The starting design was a helical minibinder of 83 residues, set against a GIY-YIG domain-containing protein from Pseudomonadota.

Target sequence: MWWLYVLECRRGVLYTGIAKDVDARFEAHVKGKGAIFTRLNRPVRILGKATLATKGEALRAEHAFKQLARADKLQWCARGLEAFLARTFSQTLDRLLGGPG

Starting binder: DEEKEKLYYAMISNDEKANKEVIKILKDKGFDEEAKKVKKIFKKFKKLDDSGDDDDENDKKMLKLGKELAIILYPVIEELENQ

Modelled complex:
Amino acid sequence: MWWLYVLECRRGVLYTGIAKDVDARFEAHVKGKGAIFTRLNRPVRILGKATLATKGEALRAEHAFKQLARADKLQWCARGLEAFLARTFSQTLDRLLGGPG
Amino acid sequence: DEEKEKLYYAMISNDEKANKEVIKILKDKGFDEEAKKVKKIFKKFKKLDDSGDDDDENDKKMLKLGKELAIILYPVIEELENQ
Repeated sequence: MWWLYVLECRRGVLYTGIAKDVDARFEAHVKGKGAIFTRLNRPVRILGKATLATKGEALRAEHAFKQLARADKLQWCARGLEAFLARTFSQTLDRLLGGPG
Repeated sequence: DEEKEKLYYAMISNDEKANKEVIKILKDKGFDEEAKKVKKIFKKFKKLDDSGDDDDENDKKMLKLGKELAIILYPVIEELENQ
């Protein structure tokens, strides 16, 4: 099982990642053992996380989330990343199946 | 809308808590046959996850289960949209 997660970092910047264990990954980021980005912008908290069944889906979700504007990222985190994943997948499925109706 | 979001999320996730909510939604809305089929698929998701594998073959099996869910749940989502 894979997780999409979003961190709030110092200076208000957001970091998006994927992991099999979000808490362990967060602790690594806090200790400066994570990505270079989080060494320069120490994380403050986990803003959200949601699970995905496959690594491939998690990588695609990470890519799609990273393309969002900051305001949209914050809104999705507040609503729940499960909703972001559902909405993104529903749009893809509707397009492939010709949409409802 | 929250009900439809939960149905879509189940197609791409292996979230046991969310899956239990999906079964409740289906039964409450009168989709008993769909609930039976979906519950079998959720058991297969759990079995694959309990194996601990995350290789490409396991991913293919997970994707196949997600497609099976979509076939069952997409007509349900369409009916809920017409309420």

Every structure and outcome here was computed, and nothing was measured in a laboratory.

The binder's first helix lay against the target helix running through Glu82 to Asp94 and reached across to target Thr51, Leu52 and Ala53. Its fourth helix met target Thr54 at one end and Leu93, Leu97 and Pro100 toward the other. Binder Asp49 and Asp54 added polar contacts with target Met1 and Lys20, respectively.

## Y9H

With Y9H, in the first helix, predicted affinity decreased from that of the start. Binder Tyr9 had rested against target Glu82 and Leu85 and hydrogen-bonded to the Thr51 backbone. The mutant could not be placed reliably, perhaps because the shorter histidine could not span these contacts.

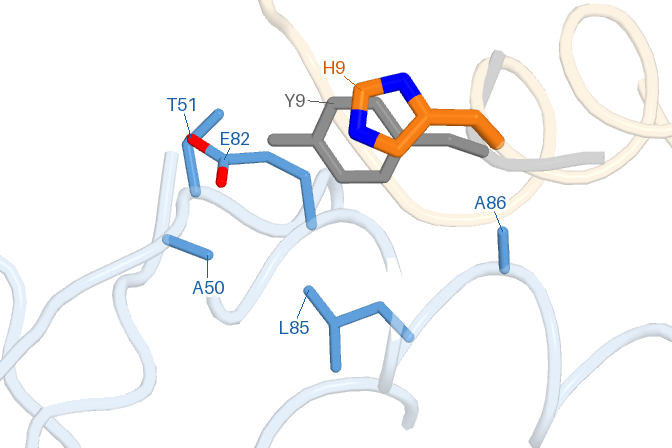
Y9H beside target Thr51, Glu82 and Leu85, with the old side chain gray, the new one orange and target residues blue. These views use one predicted model apiece and draw its polar contacts as dashes; some don't hold up in repeat predictions, and the text doesn't count them.

## D59E

With D59E, in the fourth helix, predicted affinity increased greatly, making this the running best. Like the aspartate, binder Glu59 touched target Thr54 and hydrogen-bonded to the Lys55 backbone, but it also packed against Lys55. The extra methylene probably let the same charge reach this site more comfortably.

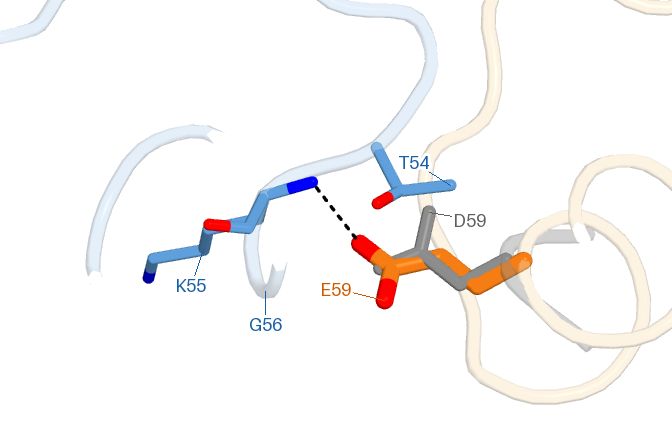
D59E beside target Thr54, Lys55 and Gly56.

## M11R

The first-helix mutant M11R was predicted to bind far more weakly than the running best. Binder Met11 had covered target Phe89 and Leu93, and with arginine no dependable complex emerged. A charged group was probably costly to bury against these nonpolar side chains.

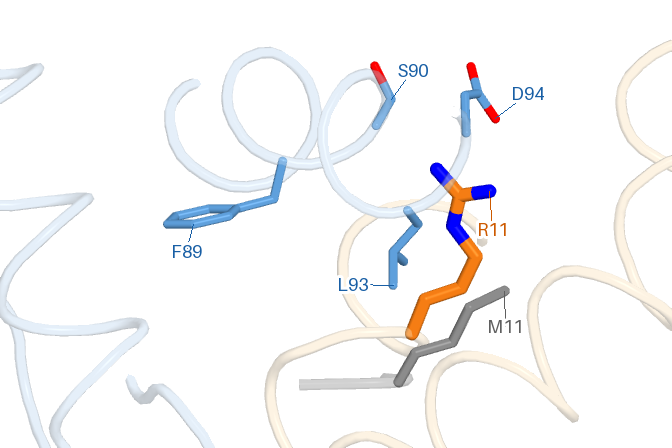
M11R near target Phe89 and Leu93.

## D15Q

Predicted affinity fell sharply with the loop mutation D15Q. Binder Asp15 had sat near target Glu82, so removing its charge might have relieved repulsion. Instead the binding mode became uncertain, a result the contacts did not explain.

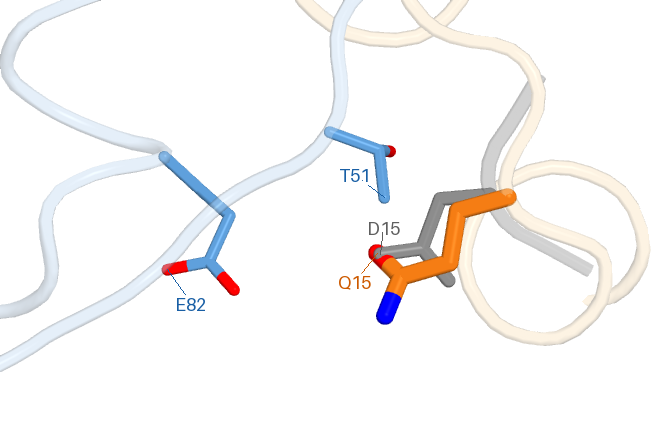
D15Q near target Thr51 and Glu82.

## S13V/D15N

Together, the loop mutations S13V/D15N greatly decreased predicted affinity. Binder Ser13 had only grazed target residues 51 to 53, and Asp15 had neighbored target Glu82. The mutant had no reliable placement. An altered loop shape was one possible cause, but neither mutation could be blamed alone.

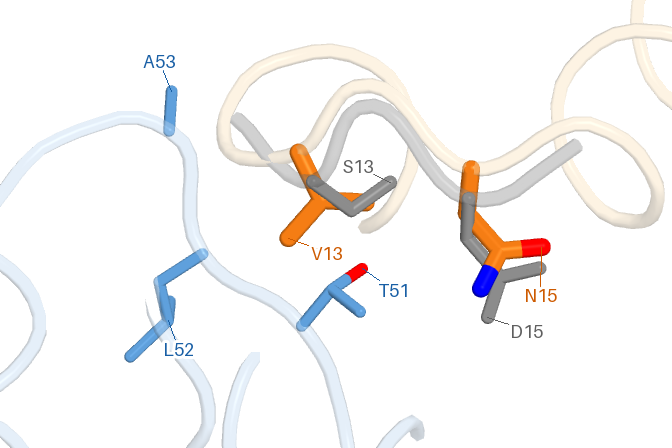
S13V/D15N beside target Thr51, Leu52 and Ala53.

## I12Y

I12Y, in the first helix, was predicted to bind much more weakly. Binder Ile12 had nestled among target Leu52, Glu57, Leu85 and Phe89, its backbone hydrogen-bonded to that of Ala53. Tyrosine was probably too bulky for this largely nonpolar pocket, and the mutant did not dock convincingly.

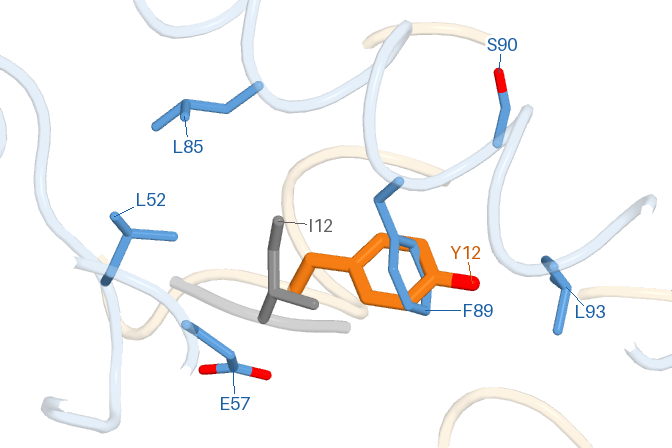
I12Y overlaid on the earlier pose, among target Leu52, Glu57, Leu85 and Phe89.

## M11F/L63Q

A large decrease in predicted affinity followed M11F/L63Q. Binder Met11 had contacted target Phe89 and Leu93, while Leu63, in the fourth helix, had leaned on target Thr54. The rigid ring, the polar amide or both may have spoiled the packing, but the modelled complex was too uncertain to tell.

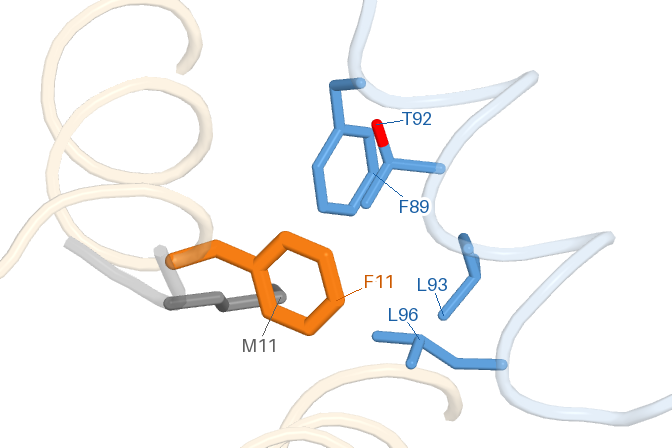
M11F near target Phe89, Leu93 and Leu96.

## E78K

E78K, in the fourth helix, was predicted to bind more tightly and was carried forward with D59E. In the previous running best, binder Glu78 had no persistent partner, whereas Lys78 formed a salt bridge with target Asp94. Reversing the charge apparently suited this acidic spot. Elsewhere, binder Asn14 came to rest against target Ala53.

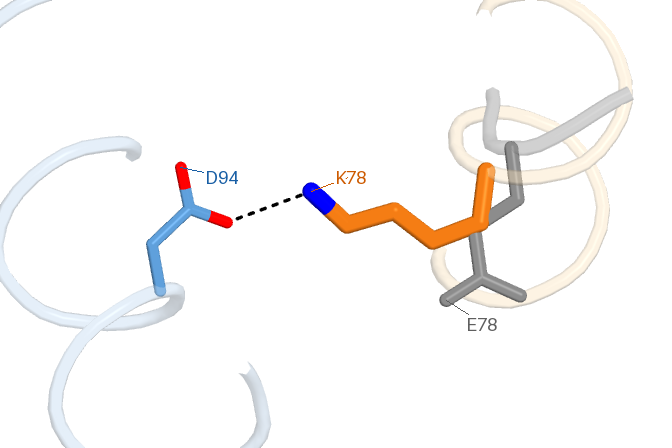
E78K beside target Asp94.

## F45M/Y74L

Predicted affinity increased with F45M/Y74L, and both mutations joined the running best. Binder residue 45, in the third helix, merely brushed target Ala53 before and after. In the fourth helix, Leu74 gave up the tyrosine's hydrogen bonds to target Asp94 and the Gly98 backbone, but packed against Leu93, Asp94 and Leu97.

The surroundings shifted too. Binder Tyr8, Met62 and Pro75 gained packing against target Asp94, Ala53 and Leu97, respectively, while binder Met11 left target Phe89 and binder Lys78 lost its salt bridge. The smaller leucine may have let the helices settle better, though its contribution was not separated from that of Met45.

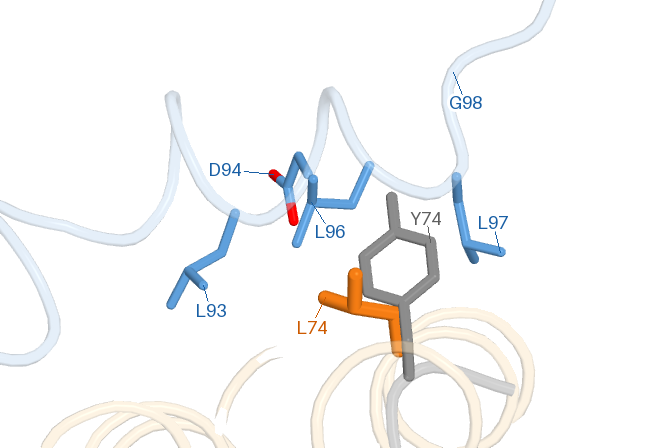
Y74L beside target Leu93, Asp94, Leu97 and Gly98.

## D55S

The loop mutation D55S left predicted affinity about the same and was not kept. Neither side chain steadily engaged the target. Neighboring binder Asp54 stopped packing against target Lys20, apparently at little cost.

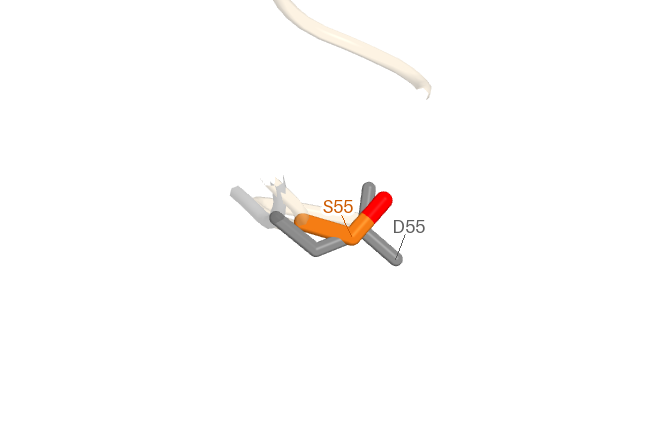
D55S, with no target residue close enough to show.

## E5K/I12E

The first-helix pair E5K/I12E was predicted to bind far more weakly. Binder Glu5 had formed a salt bridge with target Arg79 and touched Ala83 and Ala86, while binder Ile12 had filled the nonpolar pocket. No trustworthy pose remained. Lysine could have repelled the arginine, and glutamate would have been costly to bury, so either might have been responsible.

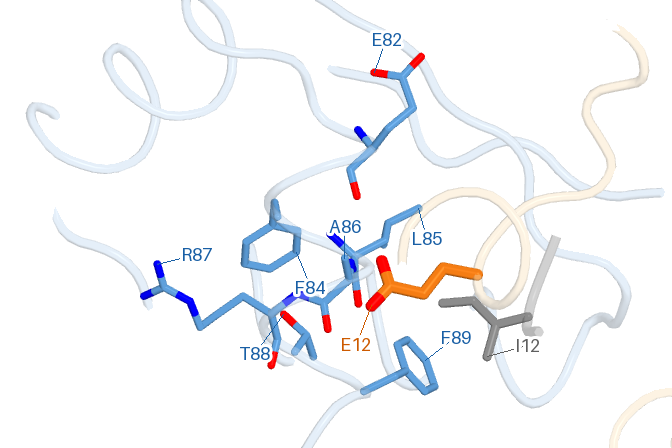
I12E overlaid on the earlier pose, near target Leu85 and Phe89.

## Y9N

Y9N decreased predicted affinity steeply. Binder Tyr9 by then lay against target Ala50, Glu82 and Leu85 and hydrogen-bonded to both backbone and side chain of Thr51. Asparagine, like histidine, left the placement uncertain, suggesting that polarity could not substitute for tyrosine's reach and broad ring.

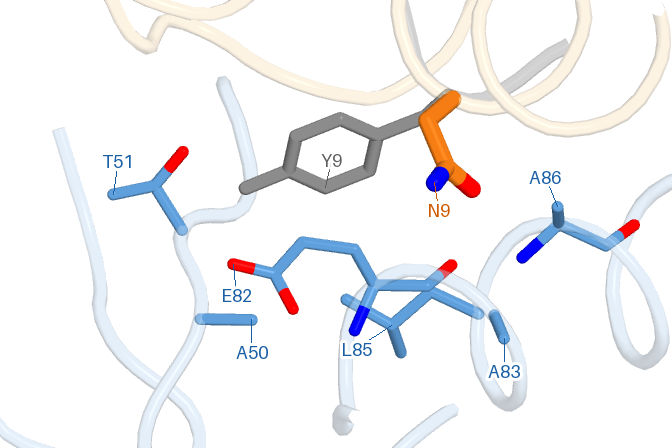
Y9N overlaid on the earlier pose, near target Ala50, Thr51, Glu82 and Leu85.

## I12Y/D54V

For I12Y/D54V, the prediction was much weaker binding. Valine removed the loop charge that had paired binder Asp54 with target Lys20, and no clear binding mode emerged. Since I12Y alone had been very damaging earlier, crowding of the pocket could have sufficed, leaving the effect of D54V unknown.

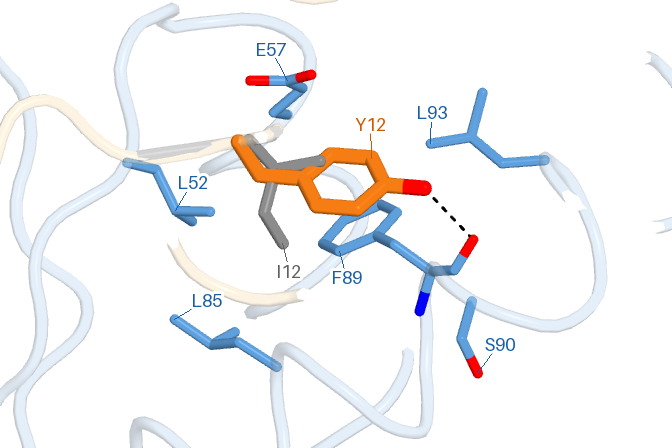
I12Y among target Leu52, Glu57, Leu85 and Phe89.

## E59I/L74S

Predicted affinity dropped greatly with E59I/L74S. Binder Glu59 had hydrogen-bonded to the backbone of target Lys55 and Gly56, which an isoleucine side chain cannot do. Serine offered little to replace binder Leu74 against target Leu93 and Leu97. The mutant lacked a reliable pose, and either loss might have loosened the fourth helix.

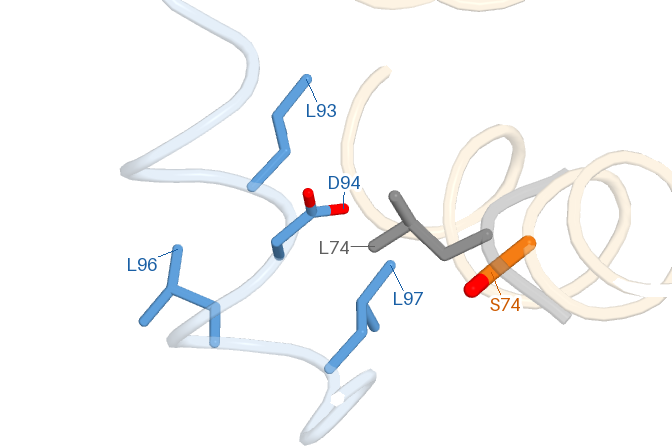
L74S near target Leu93, Asp94 and Leu97.

## D15S

D15S was predicted to bind about as tightly as the running best and was not carried forward. Binder Ser15 lightly touched target Thr51 and removed the like charge near Glu82. Any benefit may have been offset as binder Tyr9 and Ile12 drew away from target Ala50 and Leu52, and binder Glu59 lost its hydrogen bond to target Lys55. A negative charge at position 15 thus seemed dispensable.

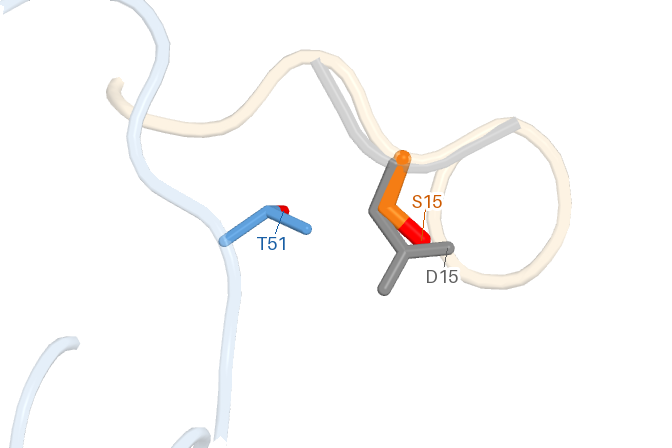
D15S beside target Thr51.

## M11L/D15V

Combining M11L/D15V caused a large decrease in predicted affinity. Binder Met11 had touched target Leu93, and binder Asp15 had lain near target Glu82. Branched replacements may have fitted the interface or the loop poorly, but with two mutations and no dependable pose, the cause stayed open.

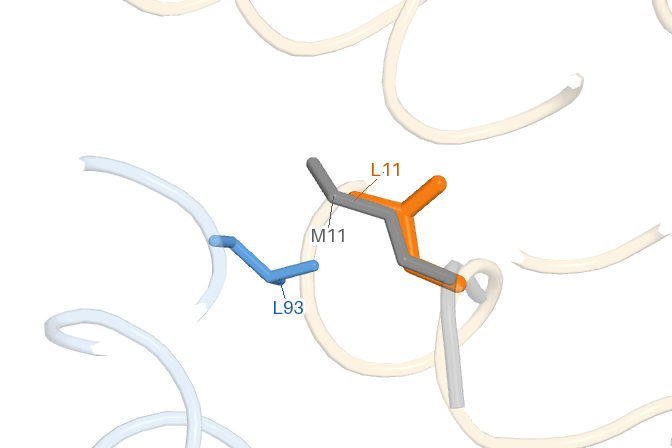
M11L beside target Leu93.

## V22I

V22I, in the second helix, was predicted to bind more weakly. Neither residue made lasting contact with the target, yet binder Glu59 lost both its packing and its hydrogen bond with target Lys55. The added bulk may have acted indirectly by shifting the binder's helices.

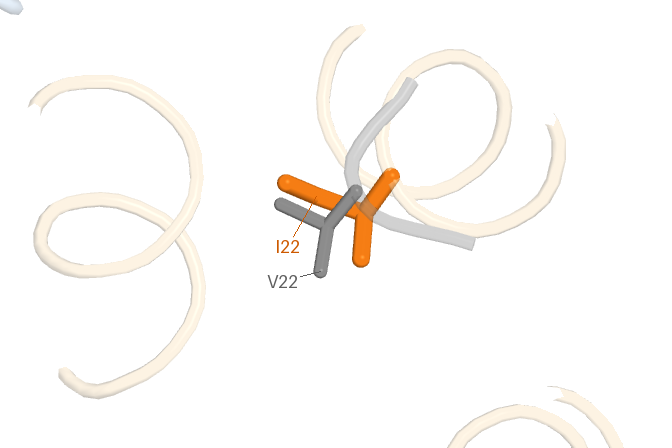
V22I, with no target residue near enough to draw.

## Y8F

Predicted affinity decreased with Y8F, in the first helix. Binder Phe8 stayed against target Ala86, Ser90 and Leu93 and gained Phe89, but lost the packing and hydrogen bond with Asp94. Binder Glu5 gained a salt bridge to target Arg87 while leaving Ala83, binder Met11 exchanged target Leu93 for Phe89, and binder Tyr9 left target Ala50. The new contacts apparently did not make up for the missing hydroxyl.

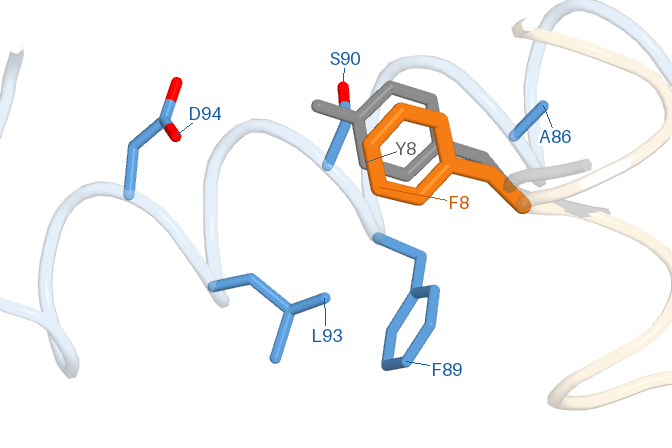
Y8F beside target Ala86, Phe89, Ser90, Leu93 and Asp94.

## What the predictions favored

The best design overall carried F45M/D59E/Y74L/E78K. Its interface was modelled with confidence, and it was predicted to bind far more tightly than the start.

Final binder: DEEKEKLYYAMISNDEKANKEVIKILKDKGFDEEAKKVKKIFKKMKKLDDSGDDDDENEKKMLKLGKELAIILLPVIKELENQ

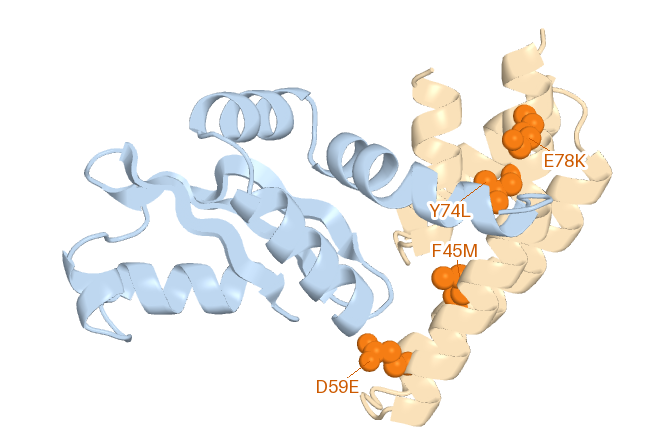
The final complex, with the target pale blue, the binder pale orange and side chains that differ from the start as orange spheres.

On the binder's first helix, the predictions favored tyrosines at positions 8 and 9, combining ring packing with hydrogen bonds to target Asp94 and Thr51. They also favored flexible, nonpolar methionine at 11 and compact isoleucine at 12, in the pocket lined by target Leu52, Leu85 and Phe89. On the fourth helix, glutamate at 59 suited the backbone of target Lys55 and Gly56. Leucine at 74, introduced alongside Met45, fitted against target Leu93 and Leu97. Lysine at 78 helped when introduced, although its salt bridge did not persist.

The predictions disfavored shorter polar residues at binder position 9, positive charge at 11, aromatic bulk at 12 and removal of the hydroxyl at 8. Positions outside the main contacts also called for care: 15 tolerated serine but not glutamine, and a single extra carbon at 22 lowered predicted affinity.